The target was an anti-sigma factor from Amycolatopsis.

Target sequence: MHAGDQRLHRLVTARSRNATTLRHVLTQWANAVELPDATTDAMALAAYEAMINVVTHAYPARADGPLELSAELRGNAVDVTVSDQGRWQPPAADPGPLHGRGLPLIHALSDRAEIAPGPEGTTVRMRWPVPPTPVRLRRETAQAR

Starting binder: SRLEEIEREVKRIVAEEFERILPGSHPTDEVLERVAEFIRRQVVRHFRHHGYSEDDLRDAERMARRFTDEVVRRLREAARQ

Every structure and outcome here came from computation, not measurement.

Following E17->Q and F38->I, the first design was predicted to bind far more weakly than the incumbent, the best binder so far, which was still the starting sequence. Binder E17 had made no steady contact, while F38, in helix 2, had packed against target P104 and L105. The mutant could not be placed reliably, leaving the cause unclear.

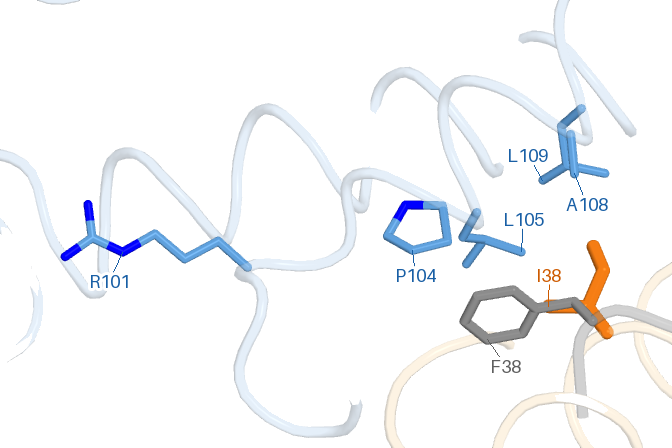
F38->I near target P104 and L105, with the old side chain gray, the new one orange and target residues blue. These views use one predicted model apiece and draw its polar contacts as dashes; the discussion ignores those that don't recur across predictions.

The design with R20->F and T28->R was predicted to associate far less readily than the incumbent. In helix 1, R20 had formed a salt bridge with target E49, while loop residue T28 had rested against target D37 and A38. No convincing complex emerged. Phenylalanine cannot pair with a charge, which may have mattered.

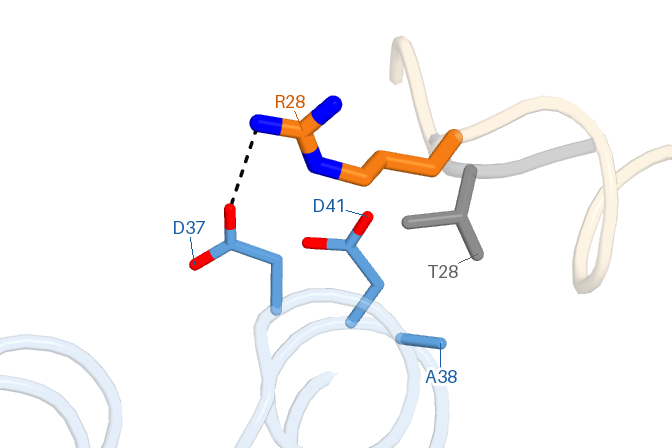
T28->R beside target D37, A38 and D41.

F38->V was expected to leave binding about as it was. Valine still packed against target P104 and L105, although binder H49 lost its hydrogen bond to target D94. This hydrophobic patch apparently did not require an aromatic ring.

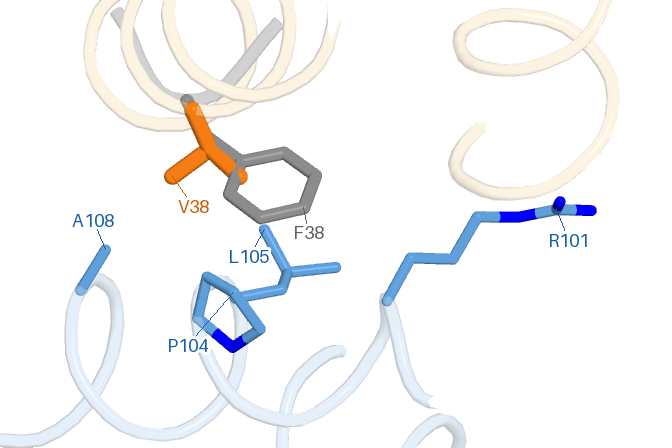
F38->V facing target P104, L105 and A108.

At a glance, Q42->Y seemed neutral for predicted binding. This helix 2 glutamine had only grazed target L98, and tyrosine found no lasting contact, so little was exchanged.

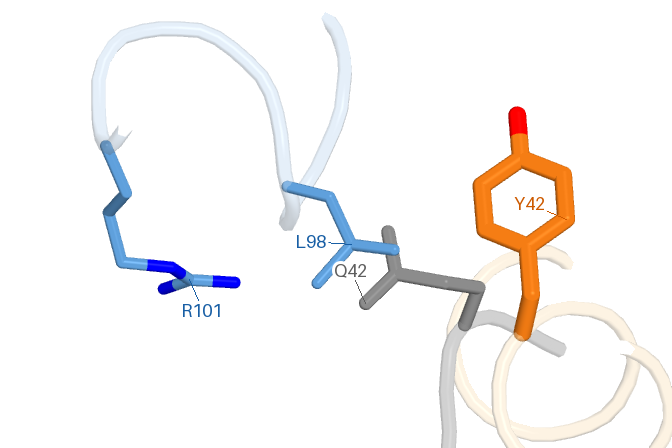
Q42->Y near target L98 and R101.

After T28->R and H46->E, the binder was predicted to bind far more strongly, and became the incumbent. Arginine kept the backbone hydrogen bond from position 28 to target D41 and added salt bridges to both D37 and D41, a natural match for an acidic patch. In helix 2, position 46 shifted from target P97 to L98. Binder E17, P23 and P27 also gained contacts, with target L98, R23 and L45 respectively. Neither mutation was tested alone, but the earlier setback with T28->R now looked dependent on its context.

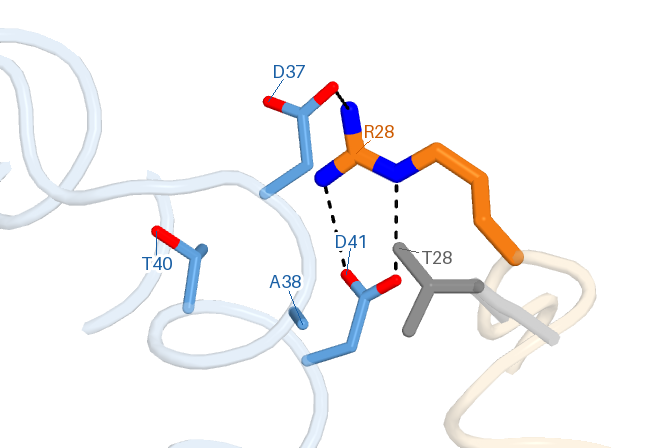
T28->R with target D37, A38, T40 and D41.

The Q42->G design was predicted to associate far less readily, and had no dependable bound structure. In this incumbent, unlike the starting binder, Q42 hydrogen-bonded to the backbone of target P97. Glycine cannot make that side-chain bond and may also have loosened the helix.

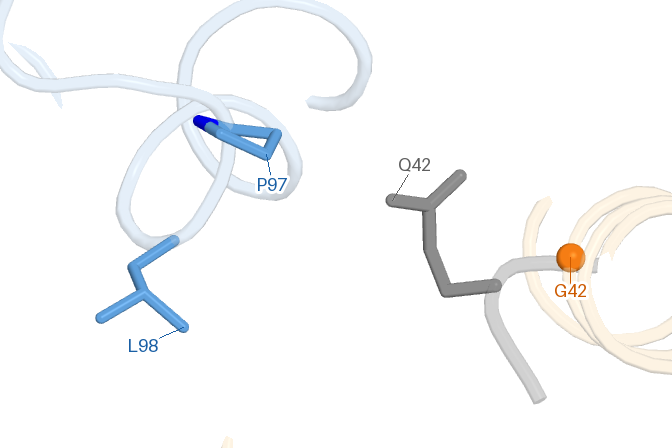
Q42->G near target P97 and L98.

R45->A with A79->R was expected to improve binding, and both were carried forward. Alanine, in helix 2, packed against target P97 as arginine had, while position 79, in helix 3, made no steady contact before or after. The contacts did not explain the gain.

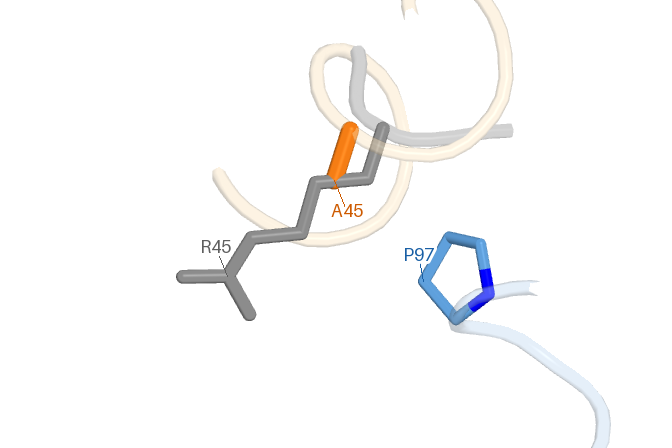
R45->A beside target P97.

R34->Y with V35->I, both in helix 2, appeared to hurt predicted binding badly. R34 had hydrogen-bonded to the backbone of target A108 and L109, whereas tyrosine merely lay against them. Isoleucine pressed more closely on target L45 than valine had. Elsewhere, binder P27 lost target L45, binder E30 lost target A38, and binder R28 lost its salt bridge to target D41. The added bulk may have shifted the binder.

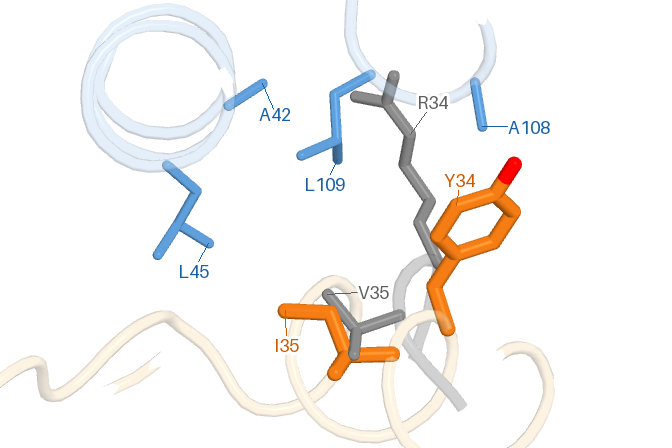
R34->Y and V35->I among target A42, L45, A108 and L109.

Following R34->K, the binder was predicted to bind more weakly. Lysine kept the charge but lost both backbone hydrogen bonds, and binder F38 slipped off target A108. Arginine's longer reach and multiple donors probably suited that backbone better.

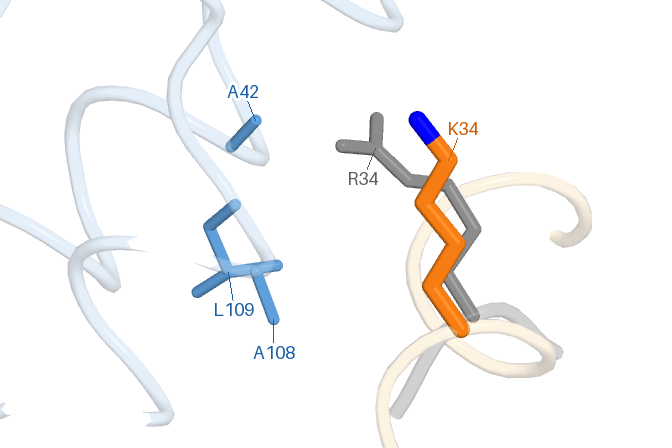
R34->K near target A42, A108 and L109.

The P23->N design was predicted to associate more readily, and took over as incumbent. Like proline, this loop asparagine packed against target Y48 and made a backbone hydrogen bond to target R23, but it also hydrogen-bonded to Y48. Binder L22 gained its own backbone bond to target R23. A polar side chain and a less constrained loop plausibly both helped.

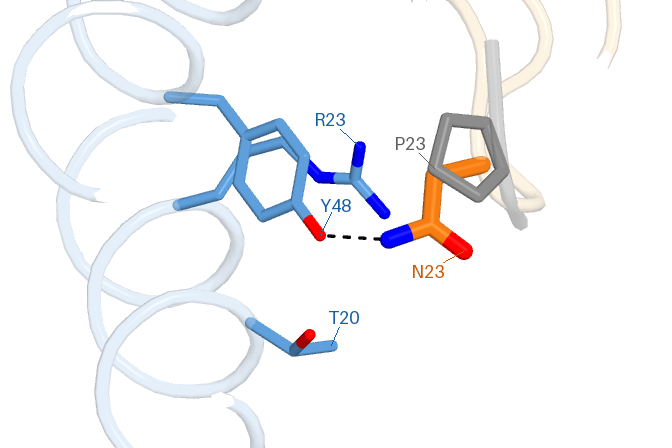
P23->N with target T20, R23 and Y48.

R28->N with E46->I was expected to weaken binding greatly. Asparagine hydrogen-bonded to target D37 and D41 but could not replace the salt bridges. Isoleucine kept target P97 but lost L98, and binder I13 and F38 lost target L98 and A108 respectively. Either mutation could have been responsible.

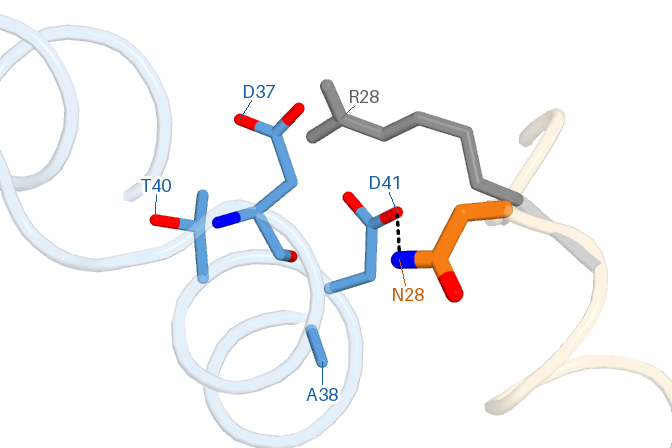
R28->N beside target D37 and D41.

R34->K with H50->N looked roughly neutral for predicted binding, so the incumbent stayed. Lysine again lost the backbone hydrogen bonds, only brushing target L109, and binder position 50 had no steady contact either way. The contacts did not explain why lysine was tolerated this time, but arginine was evidently not indispensable in every setting.

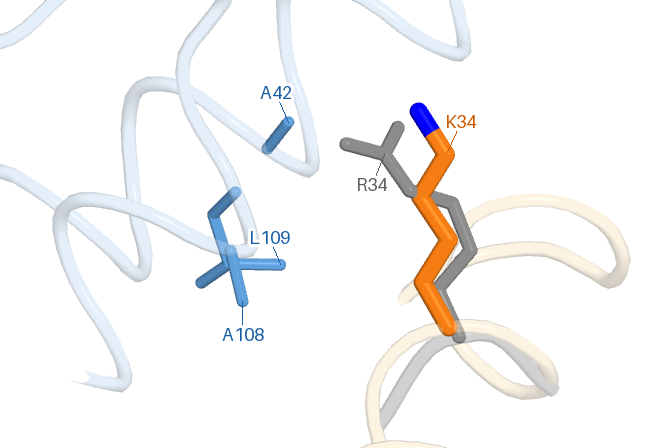
R34->K with target A108 and L109.

With I21->F and S25->D, the binder was predicted to bind far more weakly. In helix 1, phenylalanine kept isoleucine's contact with target L105 and also reached target E49. The loop aspartate, like serine, only skimmed target R23 and L45, and now A44 too. Crowding or a poorly placed charge was possible, but the contacts gave no clear cause.

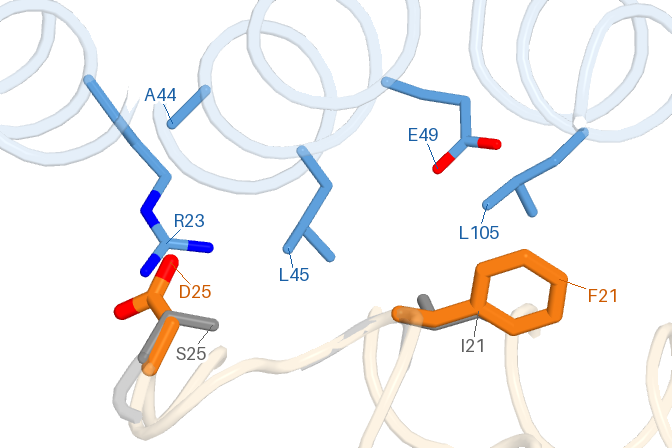
I21->F and S25->D near target R23, L45, E49 and L105.

The R20->E design was predicted to associate less readily. Reversing the charge traded the salt bridge with target E49 for one with target R101, which binder E17 and F38 also engaged. Those new contacts apparently did not make up for losing the pairing with E49.

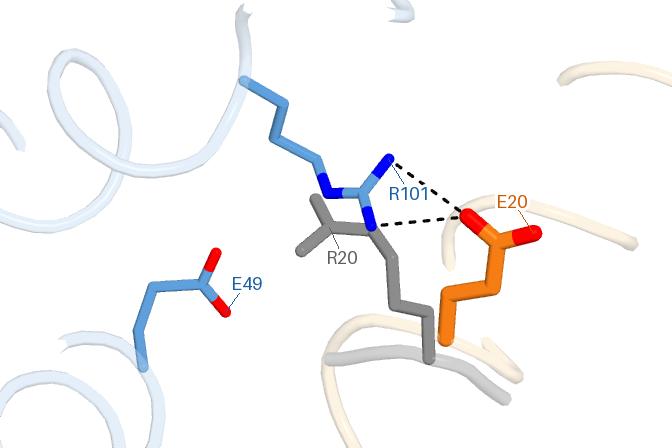
R20->E with target E49 and R101.

L22->F with R28->M was expected to weaken binding severely. At the end of helix 1, phenylalanine kept leucine's contacts with target R23 and L45, but binder N23 and P27 stopped packing against target Y48 and L45 respectively. Methionine retained the packing on target D37 and the backbone bond to D41, without the salt bridges. Lost charge was again a suspect, as was the bulkier ring.

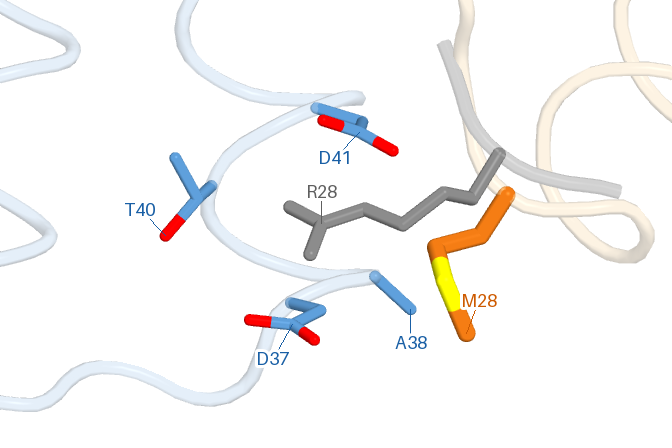
R28->M beside target D37 and D41.

Finally, R20->Q with A45->S seemed to hurt predicted binding. Glutamine gave up the salt bridge to target E49 and scarcely reached target R101, while serine packed against target P97 as alanine had. The missing charge was the likelier cause, consistent with the other replacements of binder R20.

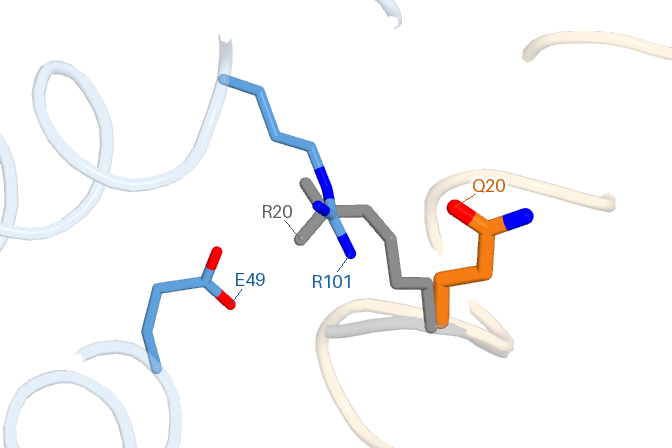
R20->Q near target E49 and R101.

The best design overall carried P23->N, T28->R, R45->A, H46->E and A79->R. It had a confidently modelled interface and was predicted to bind far better than the starting binder.

Final binder: SRLEEIEREVKRIVAEEFERILNGSHPRDEVLERVAEFIRRQVVAEFRHHGYSEDDLRDAERMARRFTDEVVRRLREARRQ

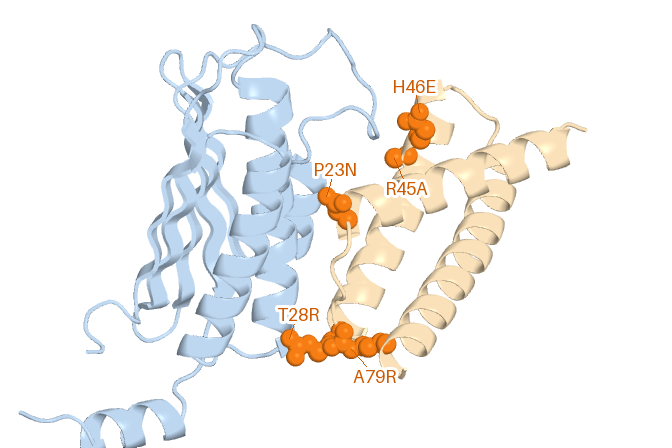
The final complex, with the target pale blue, the binder pale orange and side chains that differ from the start as orange spheres.

For this target, the predictions favored arginine at three binder positions: 20, paired with target E49; 28, bridging target D37 and D41; and, less strictly, 34, bonding to the backbone of target A108 and L109. They also favored asparagine at binder position 23 for target Y48, and glutamine at 42 for the backbone of target P97.

Hydrophobic packing supported these polar contacts. Binder I21 and F38 covered target L105, with valine tolerated at 38 in the starting design, while binder L22 and P27 met target L45, and binder V31 sat on target A38, D41 and A42. Binder I13, E17, A45, E46 and H49 lined the target loop around P97 and L98.

The predictions argued against glycine at binder position 42 and against removing the positive charge at 20 or 28, although position 28 was only ever changed alongside another. Aromatic rings at 21, 22 or 34 also fared poorly, again only in paired mutations.